The target was a bacterial HicB family antitoxin from a type II toxin-antitoxin system.

Target sequence: MRYKYTAKYTKIPSGYMGQIIEWQEVITEGKSLRECRFLLEDALNEMILAYQQQGKTIPLNDEDIIETLSIEVA

Starting nanobody, numbered sequentially along the chain: EVQLVESGGGVVQPGGSLRLSCVASRIDLGDRMMAWYRQTPGNQRDWLATISSSGYQIYADSVKGRFTVSRDNAKNTVYLQMNSLRPEDTALYYCRDMADRYWGQGTLVTVSS

Predicted structure:
């Protein structure tokens, strides 16, 4: 089963904070973006497994479609 | 053994304020991400706020603008300032060490007229 979530990364003085938009309590910090991403994915996986074991409802993303556009301005 | 001890709970009227404290022993909070949760009877613990090791703050939507999390690493303590309290804020409040997942015993907040 594949779950889709949106991650938000914020630059902070000590590195980065990462948070899952659809599941706001899933938060990590890391010294680099790469580390923060890894830790956030690990925390998210652990939370999903814990909720499945407890029979809790897993928060899922909305029906929203989020798209990143790349635009070059001359 | 690691201990987290919450205090500062009590009975207040709607619109009132309380400041909760969480003091840690046998663990240095200075390098840890800490969080506050609350629990009503028969329900699961709800996340409220997280503070990073460097002091960056993140809040649940339900408490943003009313609650403020802070830390004083010299006192090995994390705080939750709760303002504009509502009856639905009545709960047992816990602090949590997010690195090793330690919990405190909780402190009771009752908001009633």
């Amino acid at each position: 089963m594949r779950y889709k979530y949106t991650a938000k990364y914020t630059k902070i003085p000590s590195g980065y904070m990462g948070q899952i938009i659809e599941w706001q309590e899933v938060i990590t910090e890391g010294k680099s973006l790469r580390e923060c991403r890894f830790l956030l994915e690990d925390a998210l996986n652990e939370m999903i497994l814990a909720y499945q074991q407890q029979g809790k409802t897993i928060p899922l993303n909305d029906e929203d479609i989020i798209e990143t556009l790349s635009i070059e301005v001359a | 053994e690691v201990q987290l001890v919450e205090s500062g709970g009590g009975v207040v009227q709607p619109g009132g304020s309380l400041r909760l404290s969480c003091v840690a022993s046998r663990i240095d909070l200075g390098d840890r991400m800490m969080a506050w949760y609350r629990q009503t009877p028969g329900n699961q613990r709800d996340w409220l706020a997280t503070i990073s090791s460097s002091g960056y703050q993140i809040y649940a939507d339900s408490v943003k603008g009313r609650f403020t999390v802070s830390r004083d690493n010299a006192k090995n303590t994390v705080y939750l300032q709760m303002n504009s309290l509502r009856p639905e804020d009545t709960a047992l409040y816990y602090c949590r060490d997010m690195a090793d997942r330690y919990w405190g015993q909780g402190t009771l907040v009752t908001v009633s007229s």

All the structures and binding effects that follow were predicted by computation, and none was measured.

## Mutant 1: position 52

The first mutant had leucine in place of Ser52, in the binder's CDR2 loop, where the serine rested against the target's Met17. Predicted binding was greatly improved, and this became the current lead.

Leucine kept that contact and also reached the target's Glu29, although the binder's Tyr56 lost touch with target Thr10. The larger, nonpolar side chain probably covered this patch of strand more fully than serine could.

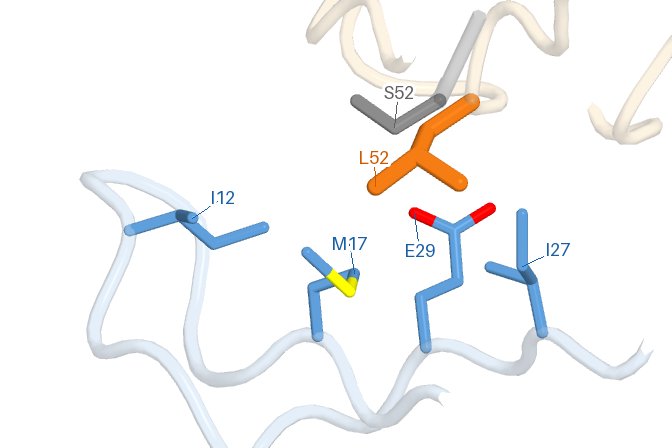
Leucine (orange) in place of Ser52 (gray), with target residues Ile12, Met17, Ile27 and Glu29 in blue. The close-ups each come from a single predicted structure, whose polar contacts are dashed; only those that persist from model to model count as bonds in the text.

## Mutant 2: positions 52, 54 and 56

Next, CDR2 received glutamine in place of Leu52, aspartate in place of Ser54 and phenylalanine in place of Tyr56. On the target, the leucine had touched Met17 and Glu29, the serine had hydrogen-bonded to Ser14, and the tyrosine had leaned on Ile12.

This mutant ranked far lower, with no reliable binding arrangement. A polar group beside target Met17, or a negative charge near Glu29, may have been responsible.

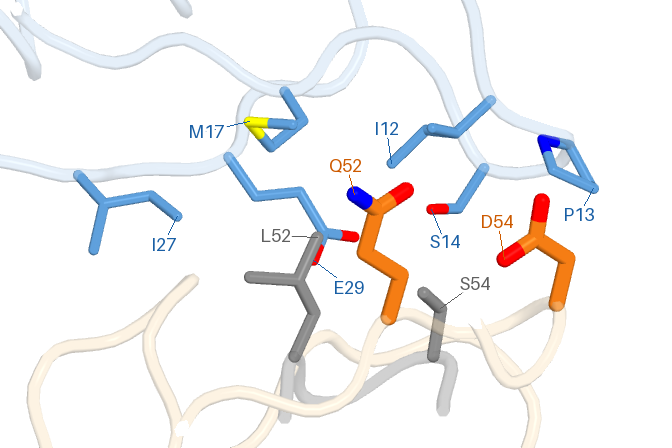
Glutamine in place of Leu52 and aspartate in place of Ser54, near target Ser14, Met17 and Glu29.

## Mutant 3: position 33

In CDR1 came isoleucine in place of Met33, which lay against the target's Ile27 and Thr28. Predicted binding was essentially unchanged, so methionine stayed.

Isoleucine touched target Thr28 and Glu29 instead, apparently trading one contact for another of similar value.

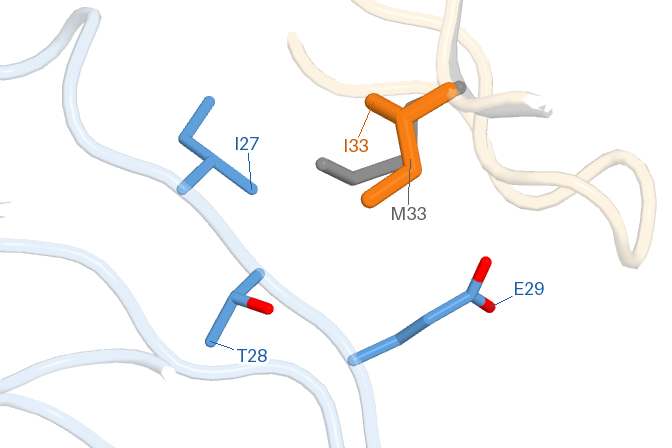
Isoleucine in place of Met33, beside target Ile27, Thr28 and Glu29.

## Mutant 4: positions 50, 52 and 56

This mutant combined leucine in place of Thr50, lysine in place of Leu52 and phenylalanine in place of Tyr56. The threonine had contacted target Ile27, the old leucine Met17 and Glu29, and the tyrosine Ile12.

The modelled interaction got much weaker, and the binder could not be placed with confidence. Lysine might seem a natural partner for target Glu29, but its charge may have suited the neighbouring Met17 poorly. Crowding at binder position 50 was another possibility.

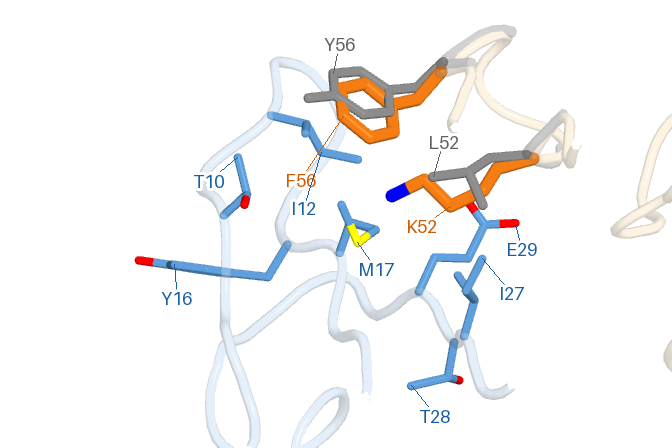
Lysine in place of Leu52 and phenylalanine in place of Tyr56, overlaid on the earlier design's pose near target Ile12, Met17 and Glu29.

## Mutant 5: positions 53, 99 and 101

Here CDR2 had threonine in place of Ser53, while CDR3 had asparagine in place of Ala99 and lysine in place of Arg101. The serine had made backbone and side-chain hydrogen bonds with target Glu29. Neither CDR3 residue had a steady contact in the current lead.

The mutant ranked higher, and all three changes were carried forward. Threonine preserved the hydrogen bonds and added packing against Glu29. Asparagine made no steady contact, lysine grazed target Glu46, and the binder's Ser54 lost its bond to target Ser14. Threonine's extra methyl group offered a tempting explanation, but this mutant could not separate the changes.

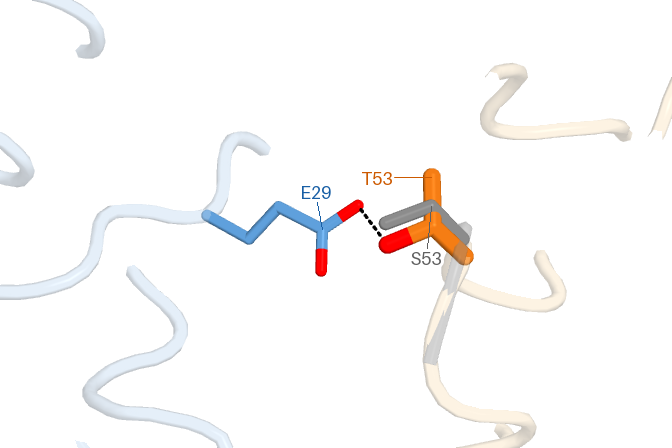
Threonine in place of Ser53, next to target Glu29.

## Mutant 6: position 53

Serine then returned in place of Thr53, which had both bonded to and pressed against target Glu29. The ranking hardly moved, and the current lead kept threonine.

Serine retained the hydrogen bonds without the packing. The methyl group therefore seemed to matter little, and was unlikely to explain the previous gain alone.

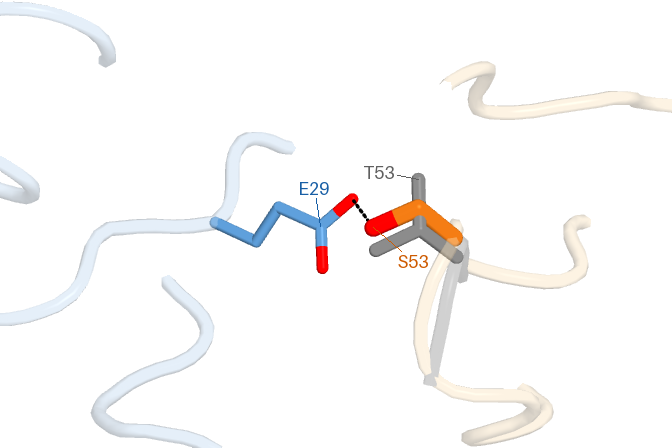
Serine in place of Thr53, next to target Glu29.

## Mutant 7: positions 33, 50 and 54

The changes were valine in place of Met33, phenylalanine in place of Thr50 and histidine in place of Ser54. In the current lead, the methionine spanned target Ile27, Thr28 and Glu29, the threonine met Ile27, and the serine brushed Ile12, Ser14 and Glu29.

Predicted binding was sharply reduced, and no dependable complex emerged. An aromatic ring may have been too bulky for the threonine's space, though the other changes could also have contributed.

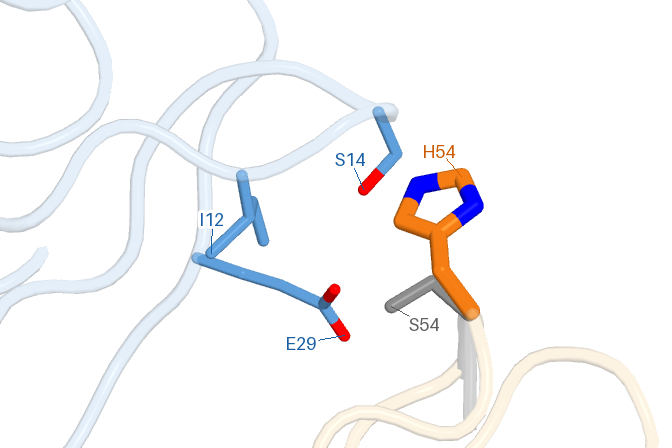
Histidine in place of Ser54, overlaid on the earlier design's pose near target Ile12, Ser14 and Glu29.

## Mutant 8: positions 52, 58 and 101

This one carried phenylalanine in place of Leu52, alanine in place of Ile58 and arginine in place of Lys101. The leucine had covered target Met17 and Glu29, the CDR2 isoleucine had covered Met17 and Ile27, and the lysine had just reached Glu46.

It ranked far below the current lead. Phenylalanine spread across target Met17, Ile27, Thr28 and Glu29, arginine formed a salt bridge with Glu46, and the binder's Ser54 regained its bond to target Ser14. However, alanine scarcely reached target Ile27, and the binder's Trp47 and Thr53 lost their packing against Ile27 and Glu29, respectively. The disrupted packing probably outweighed the new contacts.

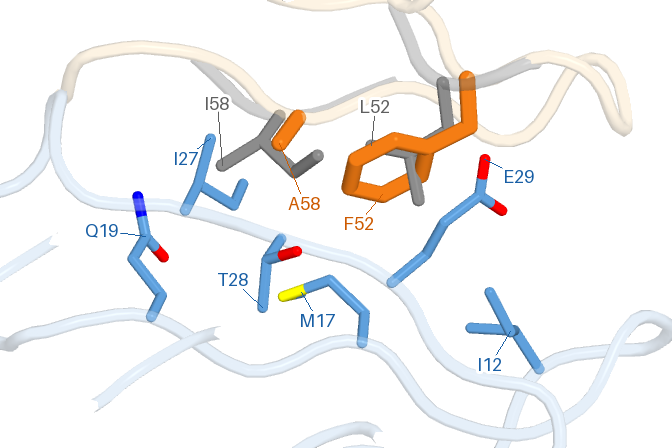
Phenylalanine in place of Leu52 and alanine in place of Ile58, with target Met17, Ile27, Thr28 and Glu29.

## Mutant 9: positions 29, 33 and 57

CDR1 received isoleucine in place of both Leu29 and Met33, and CDR2 received threonine in place of Gln57. Only the methionine had steadily touched the target, from Ile27 to Glu29.

The modelled interaction stayed about as strong, and none of the changes was kept. Ile33 again met target Thr28 and Glu29. The other new residues made no steady contact, which probably explained why they were tolerated.

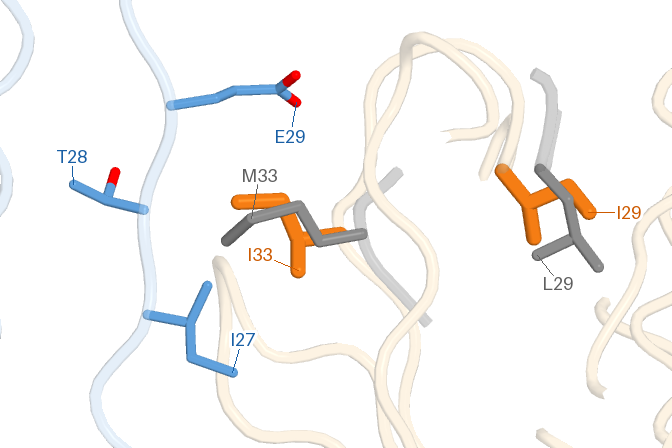
Isoleucine in place of both Met33 and Leu29, with target Ile27, Thr28 and Glu29.

## Mutant 10: positions 33, 53 and 54

Next came asparagine in place of Met33, lysine in place of Thr53 and histidine in place of Ser54. The methionine had lain along target Ile27 to Glu29, the threonine had hydrogen-bonded to Glu29, and the serine had skimmed Ile12, Ser14 and Glu29.

Predicted binding was greatly reduced, leaving no trustworthy structure to inspect. Losing both a nonpolar side chain and a hydroxyl along the same target strand was a plausible cause.

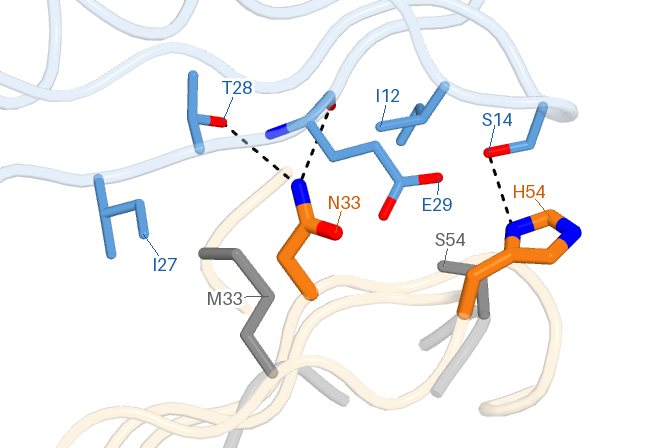
Histidine in place of Ser54 and asparagine in place of Met33, near target Ser14, Ile27, Thr28 and Glu29.

## Mutant 11: positions 33, 52 and 53

This mutant had valine in place of both Met33 and Leu52, with arginine in place of Thr53. All three old residues had contacted target Glu29, with the methionine also on Ile27 and Thr28 and the leucine on Met17.

The modelled interaction became far weaker, and the binder's position was uncertain. The valines may have been too short, and arginine, despite its complementary charge, may not have fitted where a small hydroxyl had met Glu29.

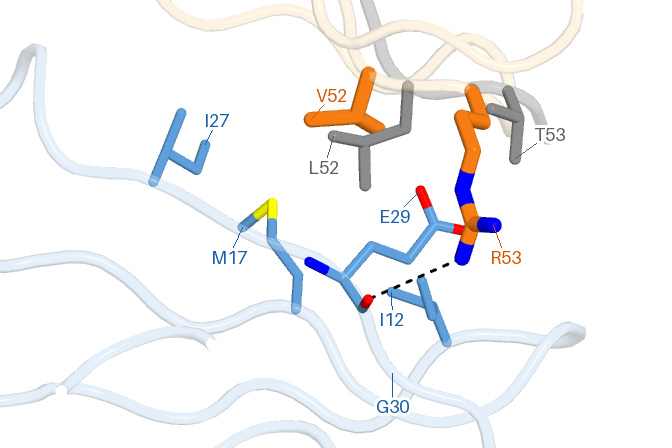
Arginine in place of Thr53 and valine in place of Leu52, near target Met17, Ile27 and Glu29.

## Mutant 12: position 52

The only change was alanine in place of Leu52, the residue lying across target Met17 and Glu29. The mutant ranked much lower.

Alanine still touched Met17 but fell short of Glu29, just as the original serine had. Together with the first mutant, this suggested that being nonpolar was not enough here, and that the side chain also needed reach.

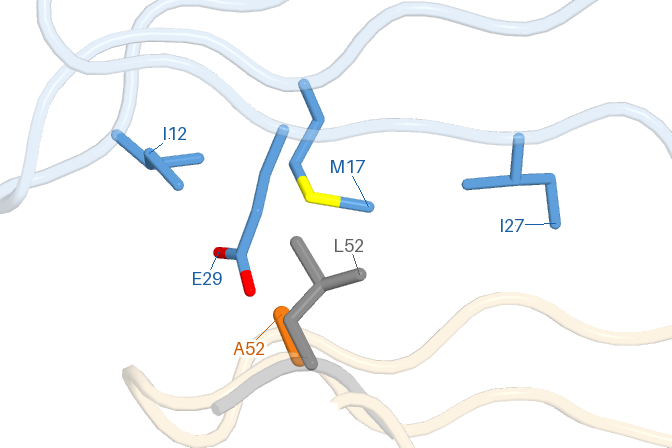
Alanine in place of Leu52, with target Ile12, Met17, Ile27 and Glu29.

## Mutant 13: positions 52, 53 and 101

Alanine in place of Leu52 appeared again, now with glycine in place of Thr53 and isoleucine in place of Lys101. The leucine had rested on target Met17 and Glu29, the threonine had bonded to Glu29, and the lysine had grazed Glu46.

Predicted binding was strongly reduced, with no convincing placement on the target. The alanine could have sufficed, judging by its effect alone, and removing the threonine's hydroxyl may have added to the loss.

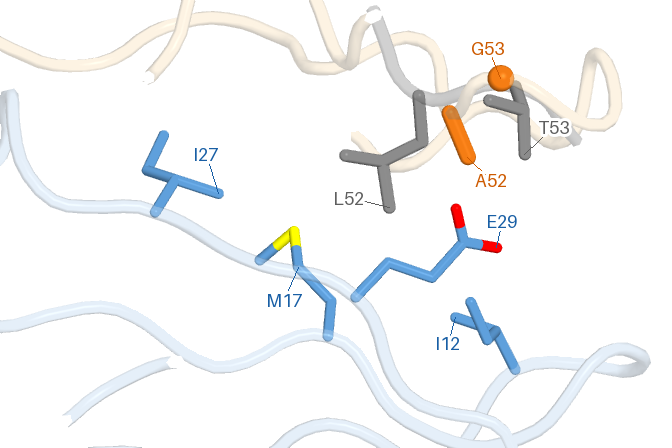
Alanine in place of Leu52 and glycine in place of Thr53, near target Met17, Ile27 and Glu29.

## Mutant 14: positions 54, 56 and 58

CDR2 now carried proline in place of Ser54, phenylalanine in place of Tyr56 and methionine in place of Ile58. The serine had lightly touched target Ile12, Ser14 and Glu29, the tyrosine had met Ile12 and Met17, and the isoleucine Met17 and Ile27.

The combination ranked far lower. Phenylalanine and methionine kept their predecessors' partners and proline settled against target Ser14, but the binder's Leu52 lost contact with target Glu29. Proline restricts the backbone, so it may have reshaped the loop and displaced the leucine.

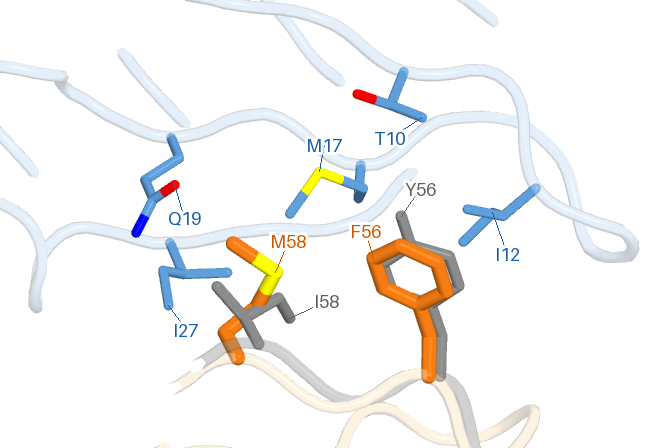
Methionine in place of Ile58 and phenylalanine in place of Tyr56, with target Ile12, Met17 and Ile27.

## Mutant 15: position 101

In CDR3, arginine came in place of Lys101, which only brushed Glu46 on a target helix. Predicted binding was about the same, and lysine remained.

Arginine formed a salt bridge with Glu46. Such pairs often gain little because both charges must give up contact with water, which may have been the case here.

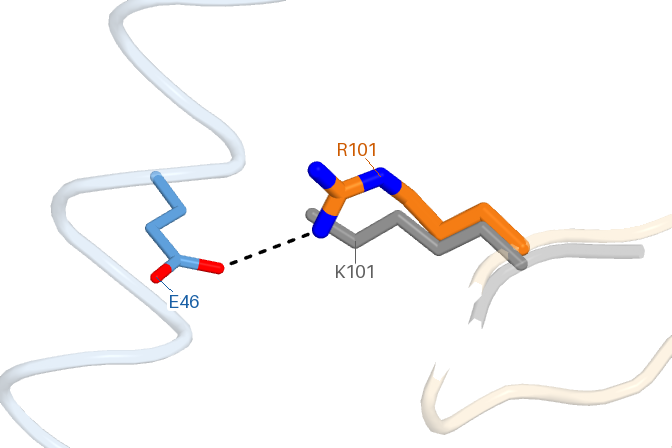
Arginine in place of Lys101, beside target Glu46.

## Mutant 16: positions 30, 32 and 54

This mutant had serine in place of Gly30 and lysine in place of Arg32 in CDR1, plus glycine in place of Ser54 in CDR2. Neither CDR1 residue had held a steady contact, and the old serine had only skimmed target Ile12, Ser14 and Glu29.

The modelled interaction got stronger, making this the current lead. None of the new residues steadily touched the target, and the binder's Tyr56 lost contact with target Met17, so the contacts did not explain the gain. An effect on loop shape was possible, but no single change could be credited.

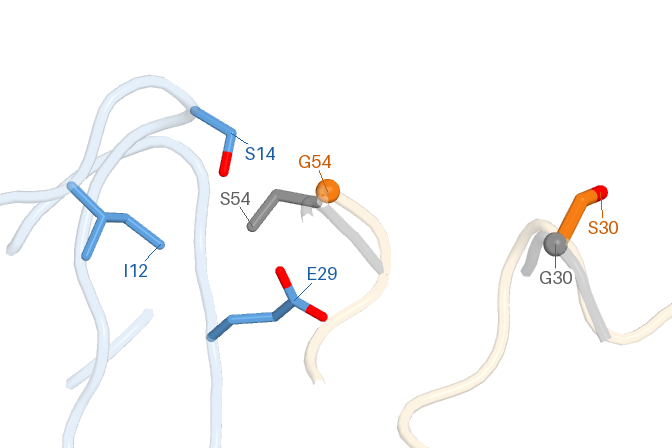
Glycine in place of Ser54 and serine in place of Gly30, with target Ile12, Ser14 and Glu29.

## Mutant 17: position 53

Serine in place of Thr53 was tried on this new background, where threonine still hydrogen-bonded to and lay against target Glu29. The mutant ranked about level with the current lead, which was retained.

Once more the hydrogen bonds survived and the packing disappeared, supporting the idea that either small hydroxyl residue could serve.

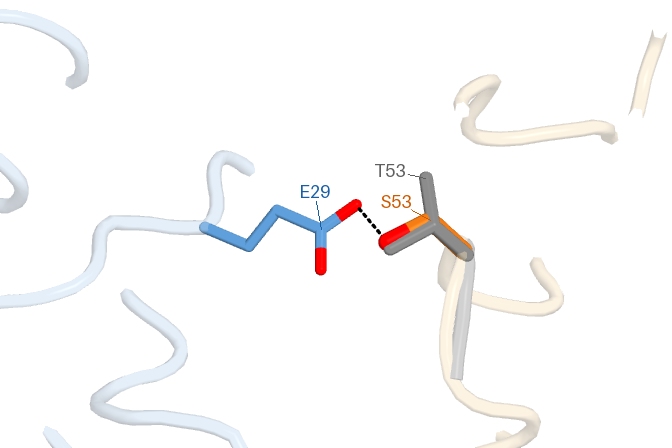
Serine in place of Thr53, beside target Glu29.

## Mutant 18: positions 52, 56 and 58

Here CDR2 had phenylalanine in place of Leu52, aspartate in place of Tyr56 and tyrosine in place of Ile58. The leucine had contacted target Met17 and Glu29, the old tyrosine Ile12, and the isoleucine Met17 and Ile27.

Predicted binding was much reduced. Phenylalanine reached target Ile12, Met17 and Ile27 through Glu29, and the new tyrosine kept the isoleucine's partners, but aspartate only grazed Ile12 and Pro13. The binder's Trp47 lost target Ile27, as in the other Phe52 mutant. Bulky rings may have shifted the binder, while aspartate probably made a poor partner for nonpolar Ile12.

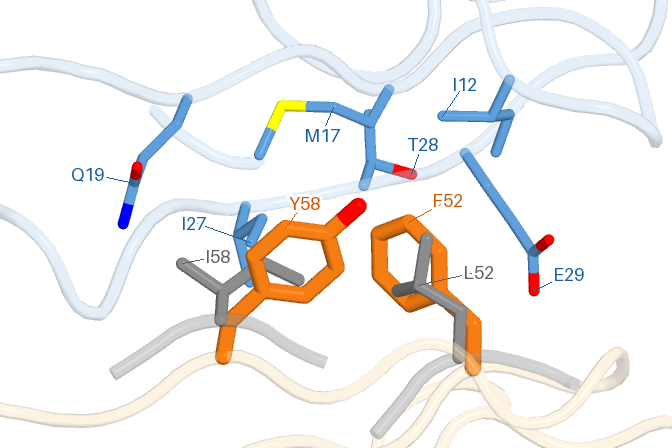
Phenylalanine in place of Leu52 and tyrosine in place of Ile58, with target Ile12, Met17, Ile27 and Glu29.

## Mutant 19: positions 33, 53 and 58

The changes were lysine in place of Met33, asparagine in place of Thr53 and tryptophan in place of Ile58. The methionine had spanned target Ile27 to Glu29, the threonine had bonded to Glu29, and the isoleucine had covered Met17 and Ile27.

This mutant ranked far lower and gave no reliable complex. A charge and a large ring near target Ile27 may have spoiled the fit, though the lost hydroxyl could also have mattered.

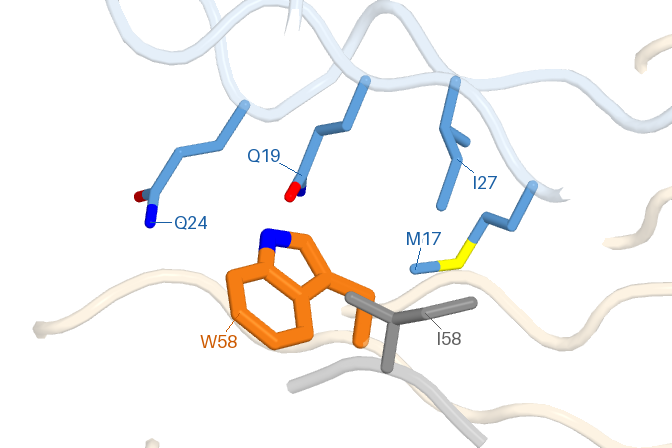
Tryptophan in place of Ile58, near target Met17, Gln19, Gln24 and Ile27.

## The resulting design

The best design overall was mutant 16, which ranked far above the start and had a confidently predicted interface. It carried Ser30, Lys32, Leu52, Thr53, Gly54, Asn99 and Lys101 as its changed residues.

Final sequence: EVQLVESGGGVVQPGGSLRLSCVASRIDLSDKMMAWYRQTPGNQRDWLATILTGGYQIYADSVKGRFTVSRDNAKNTVYLQMNSLRPEDTALYYCRDMNDKYWGQGTLVTVSS

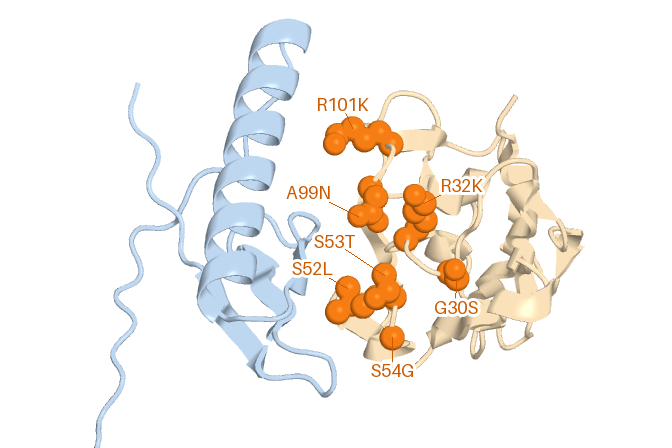
The whole final complex, with the target in pale blue, the binder in pale orange and the side chains that differ from the start as orange spheres.

The predictions favored a binder that covered the target's Met17 and Ile27 with moderately sized nonpolar side chains while hydrogen-bonding to Glu29. The clearest preference was for leucine at binder position 52, long enough to reach both Met17 and Glu29. Beside it, position 53 accepted serine or threonine, and position 33 accepted methionine or isoleucine.

Around that centre, the best design kept Thr50 on target Ile27, Ile58 on target Met17 and Ile27, and Tyr56 on target Ile12, although these positions were only ever changed in combinations. The binder's framework, never varied, contributed as well: Tyr37 hydrogen-bonded to target Glu25, Gln44 met target Lys56, and Trp47 covered target Gln24, Glu25 and Ile27. The binder's Lys101 ended in a salt bridge with target Glu46, but arginine had ranked about equally there.

Above all, the predictions argued against shrinking position 52 to alanine or serine. More tentatively, because the changes came in groups, they disfavored charged, polar or aromatic replacements for Leu52, extra bulk at position 50, loss of the hydroxyl at 53, proline at 54, and much smaller or larger residues at 58. They appeared to favor a snug fit across the target's strands over simply adding contacts.